The target is an XRE family transcriptional regulator from Actinomycetota.

Target sequence: MPRTPSSSDSWESFSLHLGSRIQRERVARGLSQERVAYQAGLSRYTYQKLEKGESRPGMPANPTVKTLLAIAQVLDLTLAELLPRDVPDLTAR

Starting nanobody, numbered sequentially along the chain: QVQLQESGGGLVQAGGSLRLSCAASGSTYGAFLMGWYRQAPGKQRELVAAIRDSGSAVYANSVKGRFTISRDNAANTVYLQMNSLKPEDTAVYYCNVDAAGSSGGAEDYWGQGTQVTVSS

Backbone model:
Amino acid sequence: MPRTPSSSDSWESFSLHLGSRIQRERVARGLSQERVAYQAGLSRYTYQKLEKGESRPGMPANPTVKTLLAIAQVLDLTLAELLPRDVPDLTAR
Amino acid sequence: QVQLQESGGGLVQAGGSLRLSCAASGSTYGAFLMGWYRQAPGKQRELVAAIRDSGSAVYANSVKGRFTISRDNAANTVYLQMNSLKPEDTAVYYCNVDAAGSSGGAEDYWGQGTQVTVSS
């Protein structure tokens, strides 16, 4: 794991990695997208977009904390375990 | 666990082309997200391009139209075709792979990096 400045990642990159991590944890548990979406109270379409890191074509996903928490609970993870550790700097200047 | 083999970097004149490759092995499942990041001296690491197992890809605005990312899912390998290279593309390029490892594999995997130098 690189130790150098990971805080420079963009929200687009973070969203892609978040979606990939969600997919990885689902696949590791043998769950379908439909099953996880159902249990998290989401449509299958909305869930699929989250795994792709998109809210719509060309727009990075920005799920609510409530949605992420629901998905984490379905996957038997804490929210901290679900989120990528490399984060963008979102502070205002 | 997951091992990454990067290749394809080097020195090239402006306007030239390079093709980067990164093969991932040791994963229980195939890679879900594969991509390339770059870091120039004194600058922050930035996304160049990433591609999902589905084939969906994203690009940084600075490389759009010049770089093409692709992958071979059977070989668990990602490629970056870099055309119309500019001196501003000079950086260390890192392969990044999100794949399930054995137990305890919770984080992304990073290559050691390959230098790309574009001279005028």

All structures and effects on binding here are computed, not measured, and may be mistaken.

The first variant changes the nanobody's Leu33 to Asp in CDR1 and Glu107 to Asp in CDR3, and the result is a predicted loss. In the starting design, our incumbent, Leu33 rests against the target's helical Leu16, His17 and Ser20, while Glu107 forms a salt bridge with target Arg85. The variant cannot be placed reliably on the target. Burying a carboxylate beside a leucine is probably costly, but the shorter acid at 107 could also contribute.

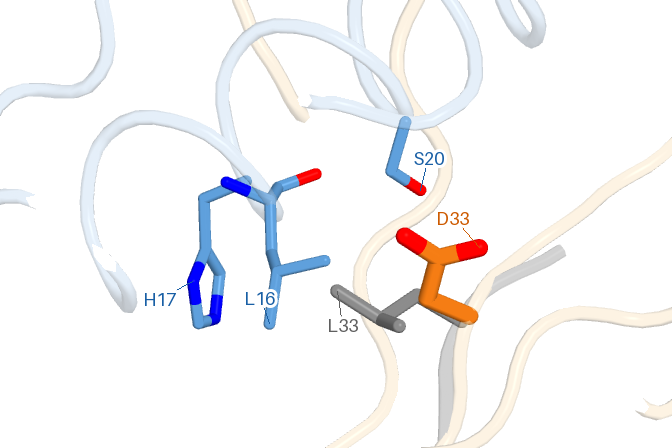
Leu33 to Asp, laid onto the incumbent's pose, with the old side chain gray, the new one orange and target Leu16, His17 and Ser20 blue. Throughout, dashed lines are the polar contacts of just the one model drawn; some don't hold up in repeat predictions, and the text doesn't count them.

Swapping Ala99 to Val in CDR3 is computed to be unfavorable. The alanine only grazes target Arg24, and the valine variant has no dependable binding pose. A branched side chain might disturb the loop, but the contacts do not explain the result.

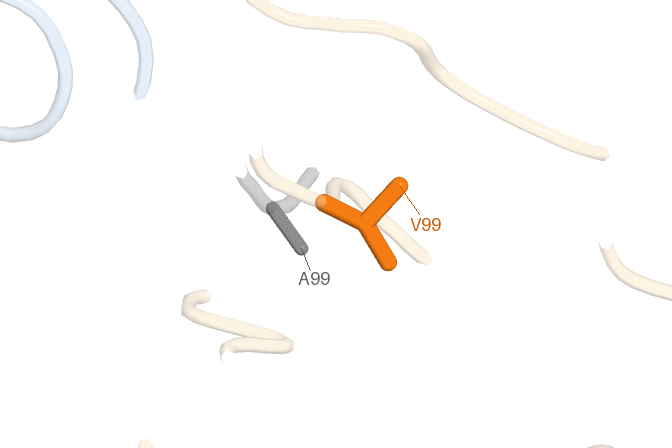
Ala99 to Val, with no target residue near enough to draw.

Phe32 to Val, in CDR1, is predicted to be tolerated, with no real gain. The ring lies across target Gln23, Arg24 and Val27, whereas valine meets Ser20 and Gln23. The nanobody shifts, and the backbone of its Ala99 picks up a hydrogen bond to target Arg24, which may compensate for the missing ring. The incumbent keeps Phe32.

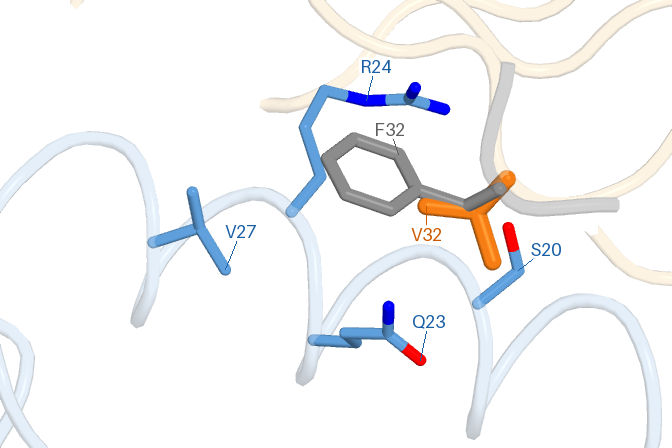
Phe32 to Val beside target Ser20, Gln23, Arg24 and Val27.

In CDR2, Asp53 to Ile is predicted to be damaging. The aspartate hydrogen-bonds to target Gln23, and with isoleucine the binding geometry becomes uncertain. A hydrocarbon side chain cannot partner the glutamine's amide, which suggests that this position needs a polar group.

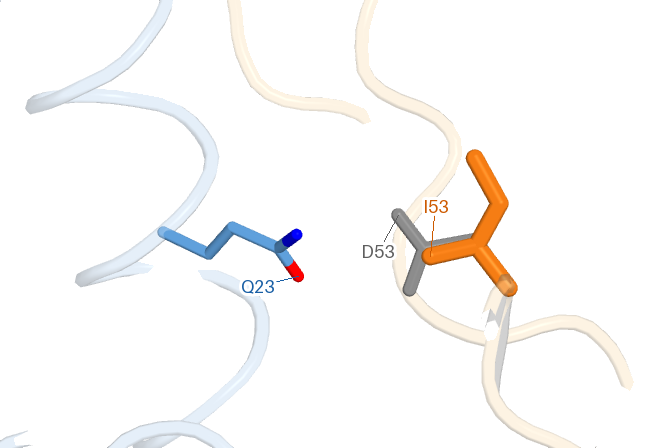
Asp53 to Ile, superimposed on the incumbent's pose near target Gln23.

Combining Val58 to Leu in CDR2 with Asp98 to Trp in CDR3 gives a predicted loss. Val58 touches target Leu16. Asp98 sits against target Ser20, hydrogen-bonds to it and to the backbone of Arg21, and pairs with the charge of Arg24. No trustworthy pose emerges for the variant. Losing that polar network looks expensive, although this pair alone cannot apportion the blame.

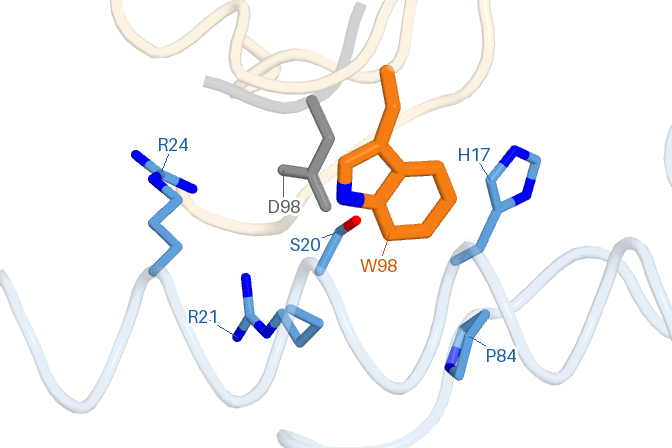
Asp98 to Trp in the double swap, with target His17, Ser20, Arg21, Arg24 and Pro84.

Asp98 to Trp on its own is also computed to be unfavorable. Again the complex is poorly defined, so this swap is enough to do harm without Leu58. The likely reason is that a bulky, neutral indole cannot reproduce a compact carboxylate's hydrogen bonds or its salt bridge to target Arg24.

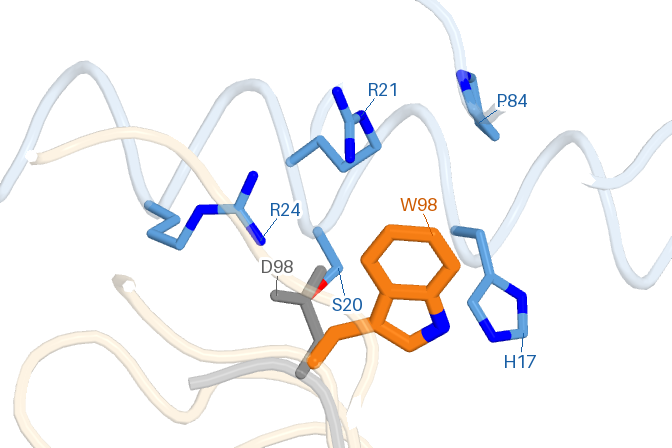
Asp98 to Trp alone, laid onto the incumbent's pose among target His17, Ser20, Arg21, Arg24 and Pro84.

Ser54 to Tyr in CDR2 brings a predicted gain. Serine makes no persistent contact, but tyrosine reaches far enough to lie against target Lys52. An aromatic face is a good partner for lysine's long aliphatic stem, and the added buried surface plausibly accounts for the improvement. This variant becomes the incumbent.

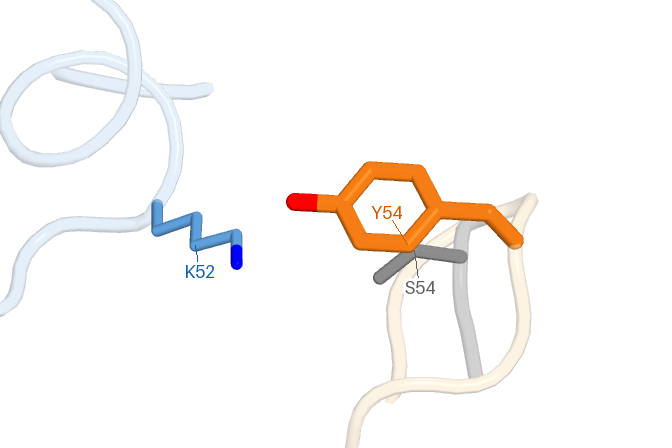
Ser54 to Tyr next to target Lys52.

On that background, changing the nanobody's Arg52 to Trp produces a large predicted loss. This CDR2 arginine donates a hydrogen bond to the backbone of target Glu51, while the tryptophan variant finds no convincing pose. The rigid ring system may not fit where a flexible chain could thread toward the target's backbone.

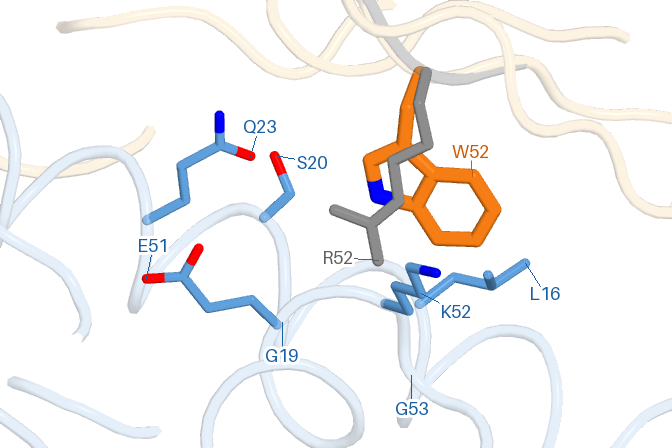
Arg52 to Trp, overlaid on the incumbent's pose, with target residues including Leu16, Gln23, Glu51 and Lys52.

Arg52 to Asn, together with Ala100 to Leu in CDR3, is predicted to be strongly advantageous. Asn52 nestles against target Leu16 and hydrogen-bonds to the backbone of target Lys52, replacing arginine's bond to Glu51. Where Ala100 only brushed target Arg24, Leu100 lies against both Arg24 and Ala28.

The nanobody also repositions. Its Tyr54 now hydrogen-bonds to target Gln33 and Glu51 and leans on the latter. In exchange, its Tyr37 and Asn96 lose their hydrogen bonds to target Ser13 and His17, respectively, and its Glu107 loses the salt bridge to target Arg85. A shorter residue at 52 may let CDR2 settle more snugly while leucine extends the nonpolar contact, but neither swap can be credited alone. Both pass into the new incumbent.

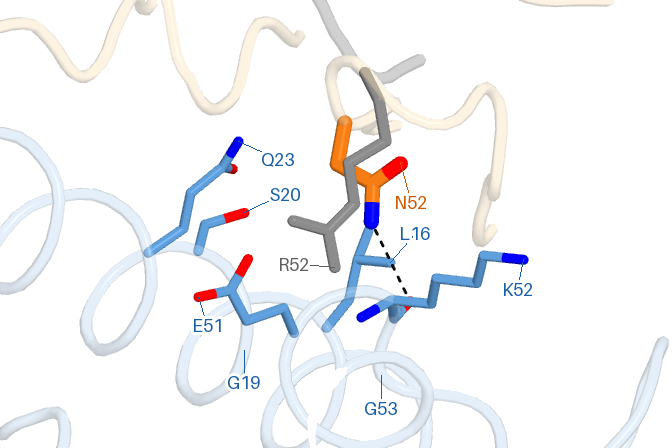
Arg52 to Asn, with target residues including Leu16, Gln23, Glu51 and Lys52.

Trimming the nanobody's Val58 to Gly is computed to be unfavorable. Valine now covers Glu12, Ser13 and Leu16 on the target helix, which glycine hardly reaches. Polar contacts appear elsewhere: nanobody Ser56 hydrogen-bonds to target Glu54, and target Glu12 gains a hydrogen bond from the nanobody's Tyr59 backbone and a salt bridge with its Lys64. Apparently these do not repay the lost packing, and glycine may also loosen the strand.

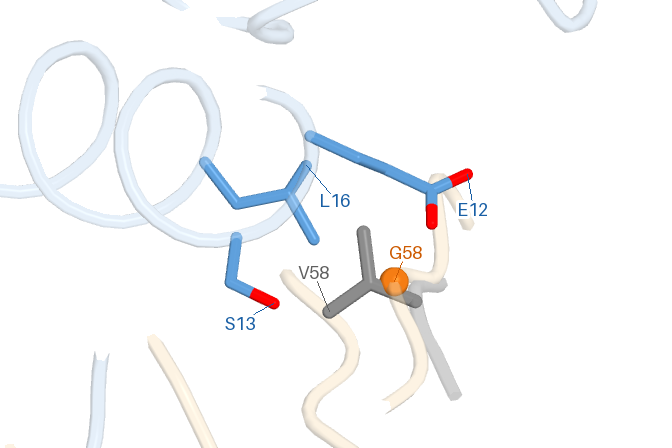
Val58 to Gly opposite target Glu12, Ser13 and Leu16.

Ser56 to Ala in CDR2 leaves predicted binding essentially unchanged. Either residue rests against target Glu54, so the hydroxyl seems to add little. The incumbent retains serine.

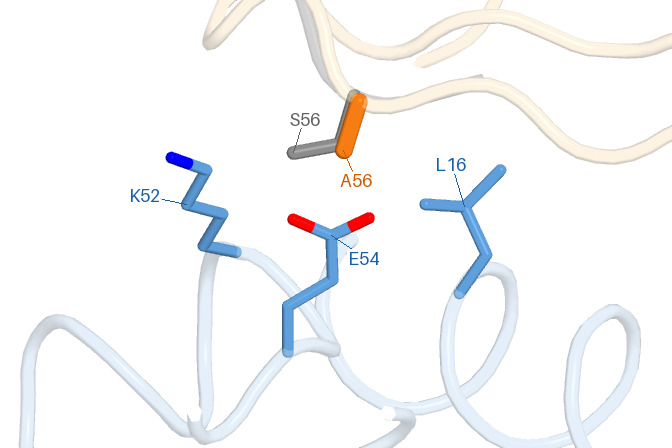
Ser56 to Ala with target Leu16, Lys52 and Glu54.

A predicted gain follows from Asp53 to Thr in CDR2. Threonine preserves the hydrogen bond to target Gln23, and the nanobody's framework Arg45 gains a contact with target Pro5. Threonine is branched like the isoleucine tried on the earlier background, so hydrogen bonding is the likelier distinction between those two. Its edge over aspartate may come from making the bond without partly burying a charge. Thr53 joins the incumbent.

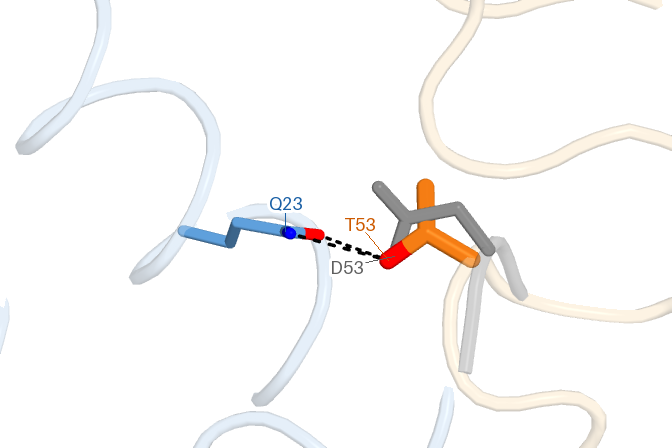
Asp53 to Thr facing target Gln23.

Taking the nanobody's Tyr54 to Gly is predicted to be damaging. The tyrosine hydrogen-bonds to target Gln33 and Glu51 and fits against Gln48, Glu51 and Lys52, whereas glycine holds no lasting contact. As with the original serine, a small residue appears unable to span the gap to this patch.

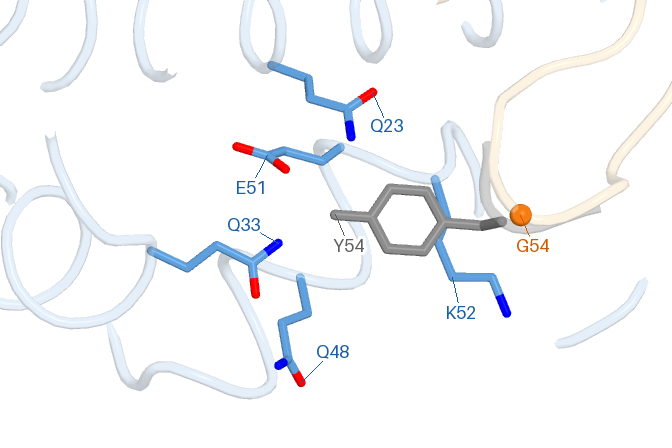
Tyr54 to Gly amid target Gln23, Gln33, Gln48, Glu51 and Lys52.

Phe32 to Asp in CDR1 is computed to be highly unfavorable. The ring's contacts with target Gln23, Arg24 and Val27 give way to contact with Ser20, and the pose moves. CDR3 suffers too: Asp98 loses its salt bridge to target Arg24, and Leu100 leaves target Arg24 and Ala28. Since valine was tolerated in the starting design, the trouble is probably less the missing ring than a charge at a site suited to nonpolar packing.

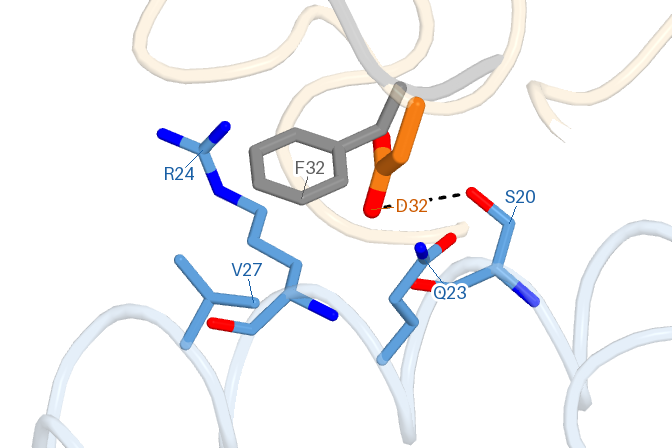
Phe32 to Asp alongside target Ser20, Gln23, Arg24 and Val27.

Pairing Tyr54 to Trp with Asp98 to Arg in the nanobody leads to a large predicted loss. The variant has no reliable pose, so any explanation rests on the old contacts. Tryptophan lacks the hydroxyl suited to target Gln33 and Glu51, and arginine puts a positive charge where aspartate paired with target Arg24. Either or both could be responsible.

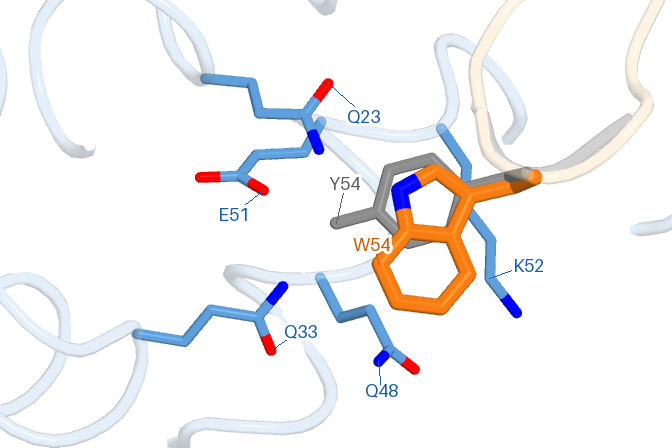
Tyr54 to Trp, placed on the incumbent's pose, with target Gln23, Gln33, Gln48, Glu51 and Lys52.

Tyr29 to Phe in CDR1, combined with Tyr54 to Gly in CDR2, is predicted to be severely damaging. Phe29 does not maintain tyrosine's contact with target Val27, Gly54 again gives up the patch around target Glu51, and nanobody Arg45 parts from target Pro5. The setback exceeds that of Gly54 alone, hinting that Tyr29 matters once CDR2 has lost part of its grip.

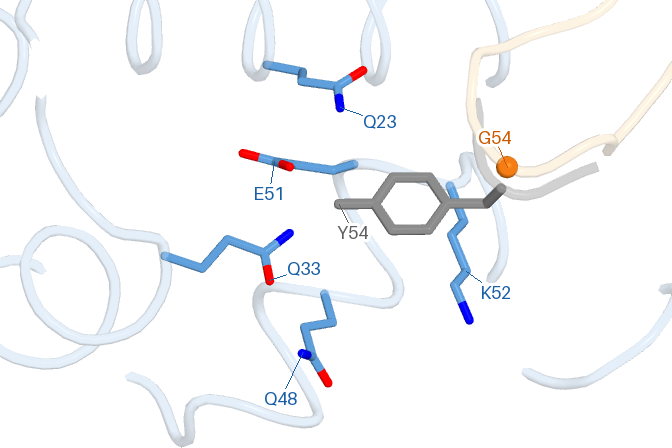
Tyr54 to Gly in the double swap, with target Gln23, Gln33, Gln48, Glu51 and Lys52.

When Tyr29 to Phe comes instead with Ala106 to Gly in CDR3, the computed effect is about neutral. Phe29 again lets go of target Val27, and Gly106 only skims target Arg24, where alanine sat against it. With Tyr54 in place, these contacts seem dispensable. Neither swap is kept.

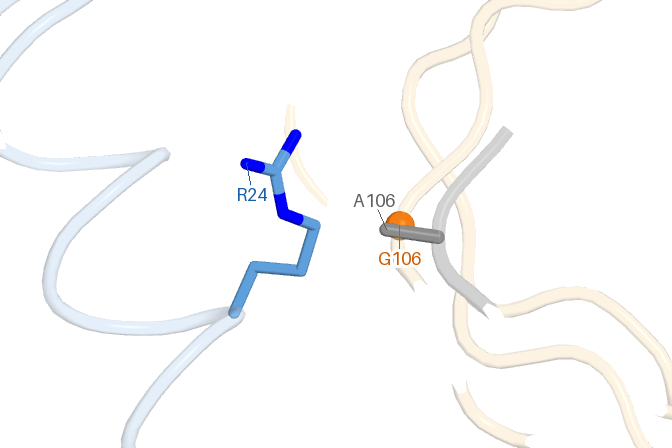
Ala106 to Gly near target Arg24.

The best design is therefore the incumbent carrying Arg52 to Asn, Asp53 to Thr, Ser54 to Tyr and Ala100 to Leu. It represents a large predicted gain over the start, and its interface is modelled with confidence.

Final nanobody: QVQLQESGGGLVQAGGSLRLSCAASGSTYGAFLMGWYRQAPGKQRELVAAINTYGSAVYANSVKGRFTISRDNAANTVYLQMNSLKPEDTAVYYCNVDALGSSGGAEDYWGQGTQVTVSS

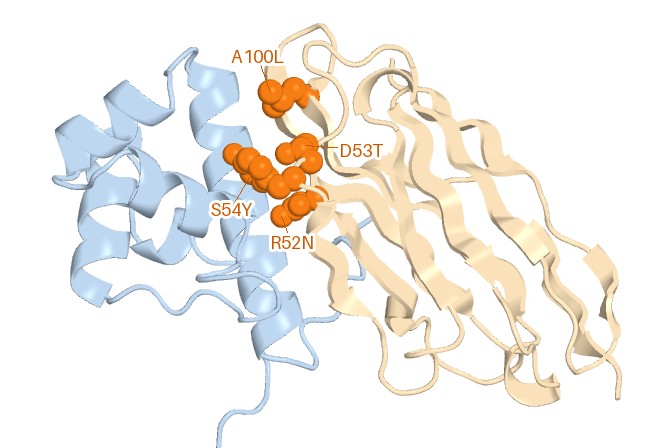
The final complex, with the target pale blue, the nanobody pale orange and the side chains that differ from the start as orange spheres.

For this target, the predictions favor nonpolar side chains along the helical surface from Glu12 to Ala28. The nanobody's Val58 and Leu33 cover the region around target Leu16, while its Phe32 and Leu100 cover the stretch from target Gln23 to Ala28. An acid at nanobody position 98 complements target Arg24. In CDR2, they favor a compact hydrogen-bonding residue at 53 for target Gln23, with threonine preferred, and a tyrosine at 54 that reaches target Gln33, Gln48, Glu51 and Lys52. A small amide at nanobody position 52 suits the target's backbone, although its benefit is seen only together with Leu100.

The predictions argue against an acid at nanobody position 32 and probably 33, tryptophan at 52 or 98, isoleucine at 53, valine at 99, and glycine at 54 or 58. They leave room for conservative changes at 29, 56 and 106, provided the main contacts stay intact.